# Designing a minibinder against a putative adhesin from Escherichia coli

The target is a putative adhesin from Escherichia coli, possibly a single domain of it: MGGSFTVNAGGLASNTTVGHRGTLTLAAGGSLSGRTQLSKGASMVLNGDVVSTGDIVNAGEIRFDNQTTPDAALSRAVAKGDSPVTFHKLTTSNLTGQGGTINMRVRLDGSNTSDQLVINGGQATGKTWLAFTNVGNSNLGVATSGQGIRVVDAQNGATTEEGAFALSRPLQAGAFNYTLNRDSDEDWYLRQ

The site lies near the beginning of this chain, where strands and glycine-rich loops offer both backbone hydrogen bonds and nonpolar surface.

The starting design is a minibinder of 64 residues: DPVEPDIVGDFQVNATEEEVKTGKLKVVADNPNAKVEILSFDAKKKALRLAISGESATVKFVLA

All structures and all shifts in binding described here are computed, and none has been checked by experiment. Each mutant carries one change to the binder and is compared with the baseline, the best design so far.

1. Problem: Binder F11, in strand 1, rests against target F5 and A13. What does F11→V do? Solution: The mutant underperforms in silico, and the baseline stays. It cannot be placed reliably on the target, so its contacts are unknown. Valine is probably too short to cover the surface that the ring reaches.

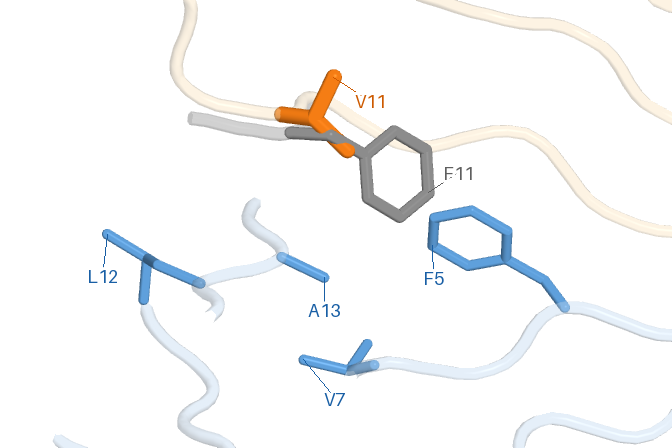
Binder change F11→V, with the old side chain in gray, the new one in orange, and target F5, V7, L12 and A13 in blue. The close-ups each come from a single predicted structure, whose polar contacts are dashed; the description keeps to bonds found in a majority of the models.

2. Problem: Binder I7, also in strand 1, touches target S4 and F5. How does I7→L fare? Solution: The predicted effect is neutral, so I7 remains. Leucine keeps target F5 and trades S4 for T16, V18 and L24. A nonpolar side chain of the same size seems to serve equally well, even with different neighbors.

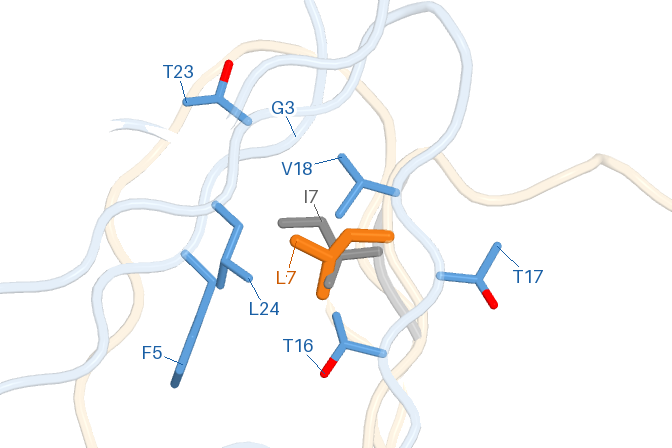
Binder change I7→L, with target F5, T16, V18 and L24 among the residues drawn.

3. Problem: Binder S56 sits in a loop and only grazes target G2 and S4. What follows from S56→P? Solution: The change is predicted to boost binding greatly, and this mutant becomes the baseline. Proline lies against target M1. Its ring likely supplies nonpolar contact while stiffening the loop.

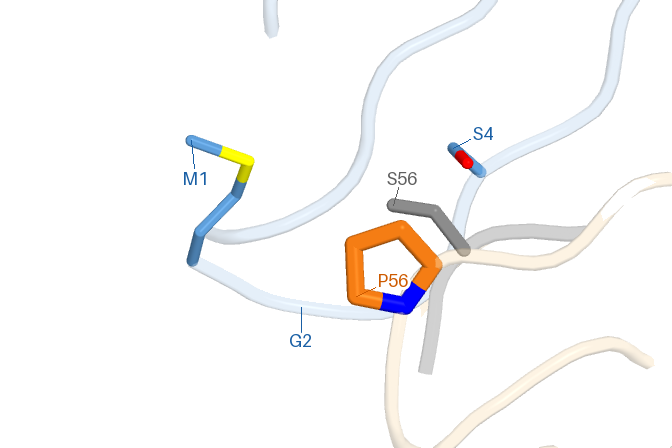
Binder change S56→P beside target M1, G2 and S4.

4. Problem: Binder I7 meets target S4 and F5. What happens with I7→S? Solution: The predicted effect is strongly negative, and the change is dropped. No dependable bound arrangement emerges. Since leucine is tolerated here, the likely cause is that small, polar serine cannot fill a hydrophobic space.

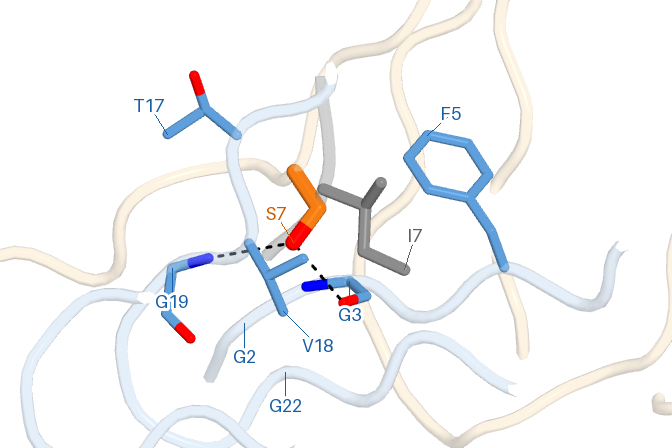
Binder change I7→S near target G3, F5, T17 and V18.

5. Problem: Binder V59, in strand 5, leans on target F5. How does V59→F compare? Solution: The mutant outperforms the baseline in silico and replaces it. The partner is still target F5, so the gain may come from a fuller fit between aromatic rings.

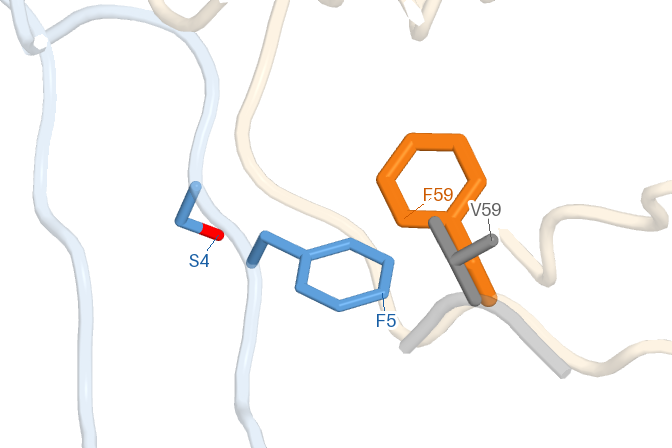
Binder change V59→F with target S4 and F5.

6. Problem: Binder N14 lies in a loop and makes no lasting contact with the target. Does N14→D matter? Solution: The predicted effect is positive, and D14 is carried forward. Aspartate has no regular target partner either, and the hydrogen bond from binder D10 to target N15 disappears. The contacts do not explain the gain.

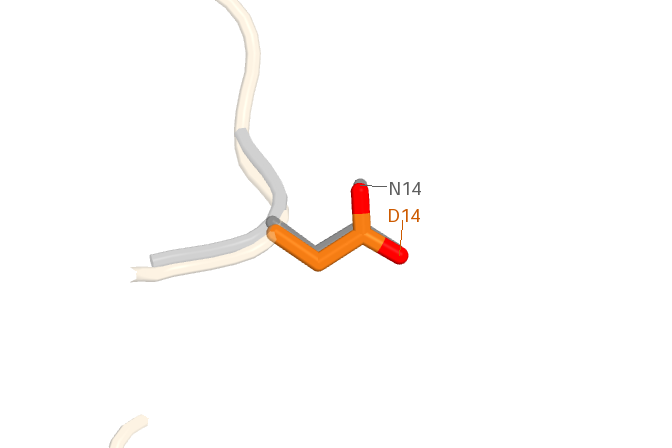
Binder change N14→D, with no target residue near enough to draw.

7. Problem: Binder I52, in strand 4, sits against target G3 and F5. What comes of I52→L? Solution: This mutant underperforms by a wide margin in silico and is set aside. Leucine keeps target F5 but loses G3. Binder F11 parts from target V7, binder P56 from target M1, and binder Q12 loses its backbone hydrogen bond with target L12, although binder D10 regains its bond to target N15. Moving the side chain's branch point apparently shifts how the whole binder sits.

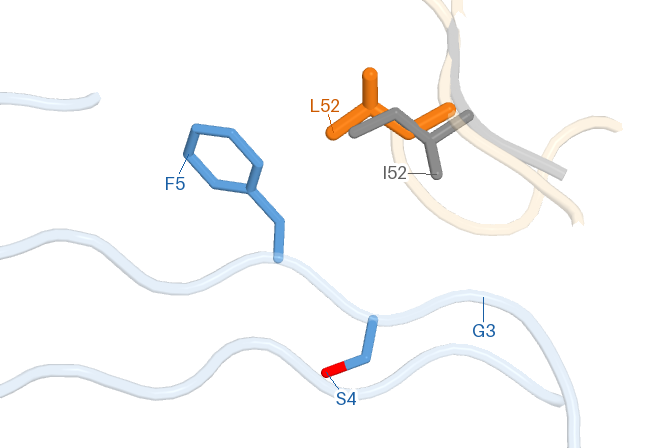
Binder change I52→L next to target G3, S4 and F5.

8. Problem: With binder I52 still touching target G3 and F5, what does I52→A do? Solution: It is predicted to diminish binding sharply, so I52 stays. Alanine also keeps only target F5. Binder F11 again loses target V7, binder Q12 loses its bond with target L12, and binder P56 leaves target G2. New contacts, of binder D6 with target R21 and binder I7 with target T16 and V18, do not compensate. Both replacements suggest that isoleucine's particular shape seats the binder.

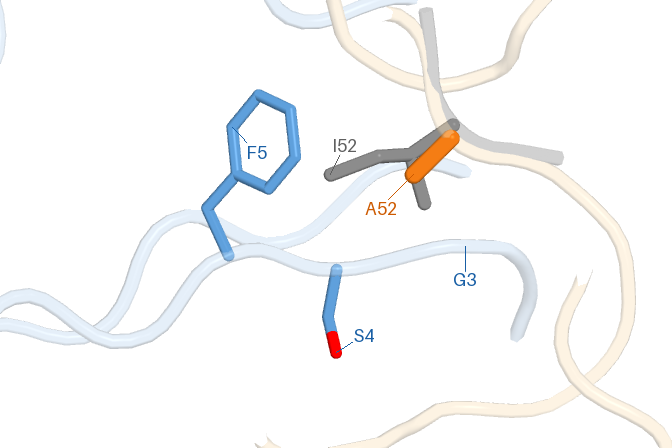
Binder change I52→A next to target G3, S4 and F5.

9. Problem: Binder F61, in strand 5, just brushes target F5. What is the effect of F61→W? Solution: The predicted effect is negative, and F61 is retained. Tryptophan makes fuller contact with target F5, so contacts alone do not account for the decline. The larger ring may crowd its neighbors.

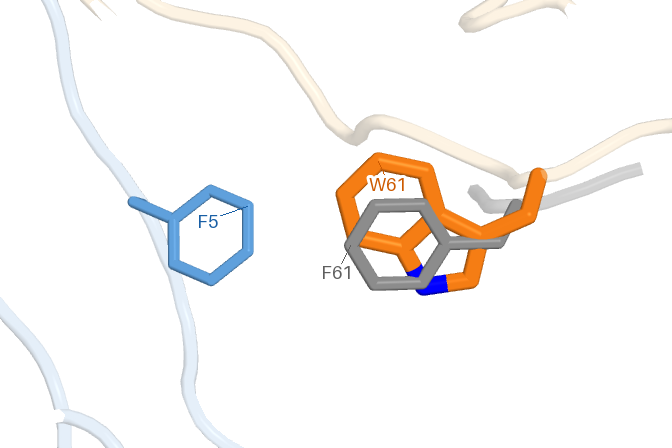
Binder change F61→W with target F5.

10. Problem: Binder D6, in strand 1, touches target G2 and G3, hydrogen-bonds to the G3 backbone, and pairs its own backbone with target G19. How does D6→E fare? Solution: In silico it underperforms heavily, leaving the baseline as it is. Glutamate keeps those neighbors and adds target G22, but the bond to G3 goes, and binder P56 loses target G2. The longer side chain probably carries the carboxylate out of bonding position.

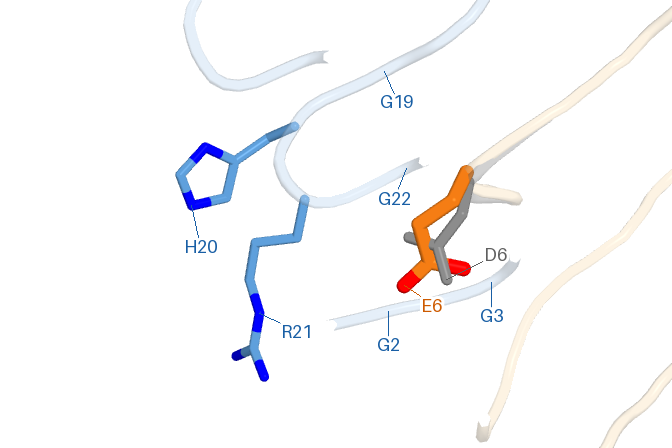
Binder change D6→E near target G2, G3, G19 and G22.

11. Problem: Binder G54, in a loop, shares a backbone hydrogen bond with target G3. What happens with G54→L? Solution: A large loss of binding is predicted, and glycine stays. The mutant's placement on the target is uncertain. This close approach may leave no room for a side chain, or may need a backbone bend that suits glycine.

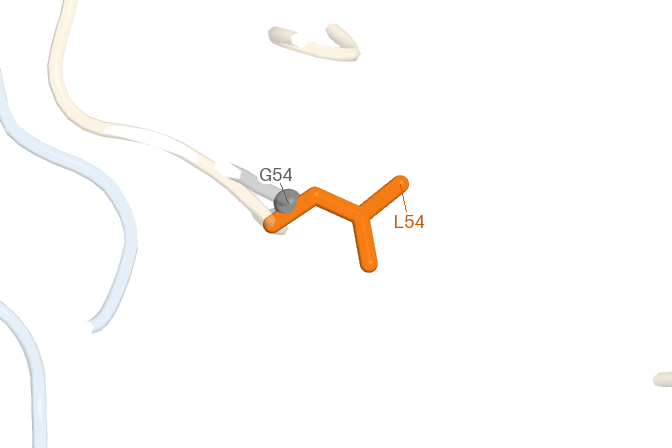
Binder change G54→L, with no target residue within drawing range.

12. Problem: Binder P56 lies against target M1 and G2. What does the reversal P56→S do in the present baseline? Solution: It is predicted to diminish binding, so proline is kept. Serine hydrogen-bonds to the backbone of target G2, but this apparently cannot replace the ring's contact and rigidity, in agreement with mutant 3.

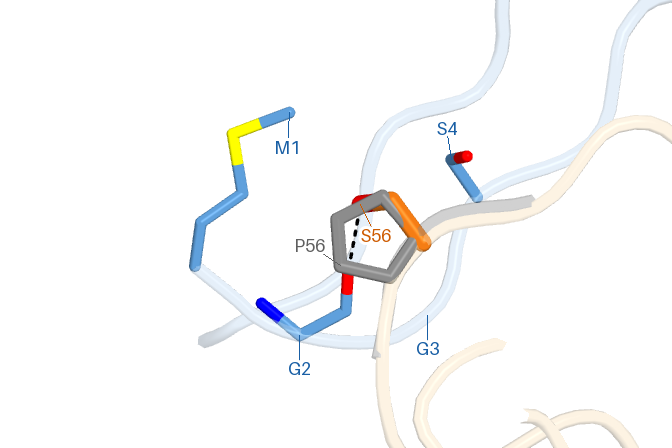
Binder change P56→S beside target M1, G2, G3 and S4.

13. Problem: Binder D6 contacts target G2 and G3 and hydrogen-bonds with G3 and G19. What follows from D6→L? Solution: The predicted effect is strongly negative, and D6 remains. Leucine preserves all of these except the hydrogen bond to G3. Binder D10 regains its bond to target N15, but binder F11, P56 and A57 lose their links to target V7, M1 and S4, respectively. Both replacements of D6 lack the G3 bond, which points to it as an anchor.

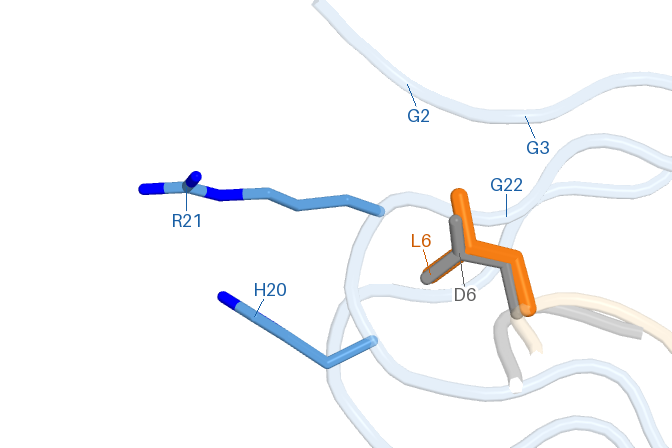
Binder change D6→L near target G2, G3, R21 and G22.

14. Problem: Binder V8, in strand 1, pairs its backbone with target T17. How does V8→I compare? Solution: Predicted binding is essentially unchanged, and the baseline keeps valine. Isoleucine makes the same hydrogen bond, presumably because backbone pairing is little affected by an extra carbon in the side chain.

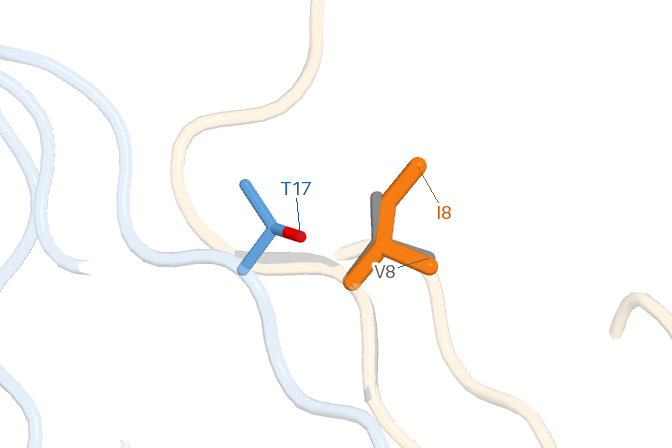
Binder change V8→I with target T17.

15. Problem: Binder I7 rests on target S4 and F5. What does I7→F do? Solution: The mutant greatly underperforms in silico and is discarded. It yields no trustworthy model of the complex. Taken with leucine and serine, the result suggests a space suited to a medium aliphatic side chain and too tight for a ring.

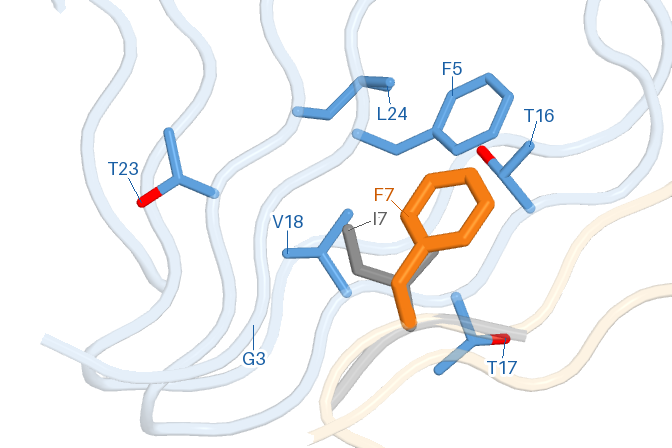
Binder change I7→F near target F5, T16, V18 and L24.

The best design carries S56→P, V59→F and N14→D, and far outperforms the start in silico, with a confidently modelled interface: DPVEPDIVGDFQVDATEEEVKTGKLKVVADNPNAKVEILSFDAKKKALRLAISGEPATFKFVLA

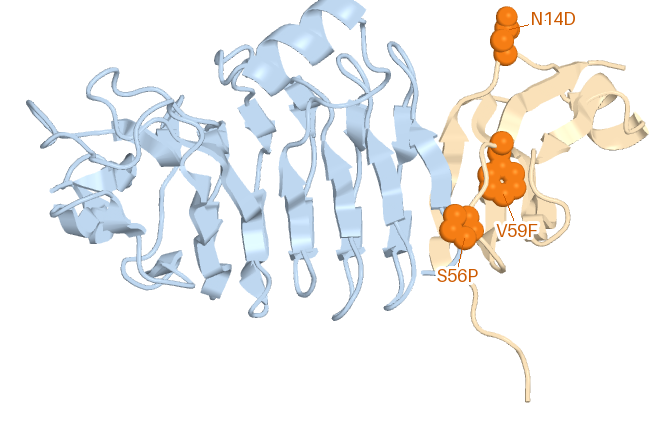
The whole final complex, with the target in pale blue, the binder in pale orange, and the changed binder side chains D14, P56 and F59 as orange spheres.

What does this target want from a binder? The predictions favor a strand that pairs with its backbone: binder D6, V8, D10 and Q12 bond with target G19, T17, S14 and L12, respectively. They also favor a fitted hydrophobic cluster around target F5, with isoleucine or leucine at binder position 7, isoleucine at 52, and phenylalanine at 11 and 59.

Near target M1 to G3, the predictions prefer aspartate at binder position 6, glycine at 54 and proline at 56. Aspartate is also favored at binder position 14, for reasons the contacts leave open. They argue against serine or phenylalanine at binder position 7, a smaller residue at 11, and added bulk at 54 or 61. Even conservative changes are predicted to be costly at positions 6 and 52, where exact length and shape appear to matter.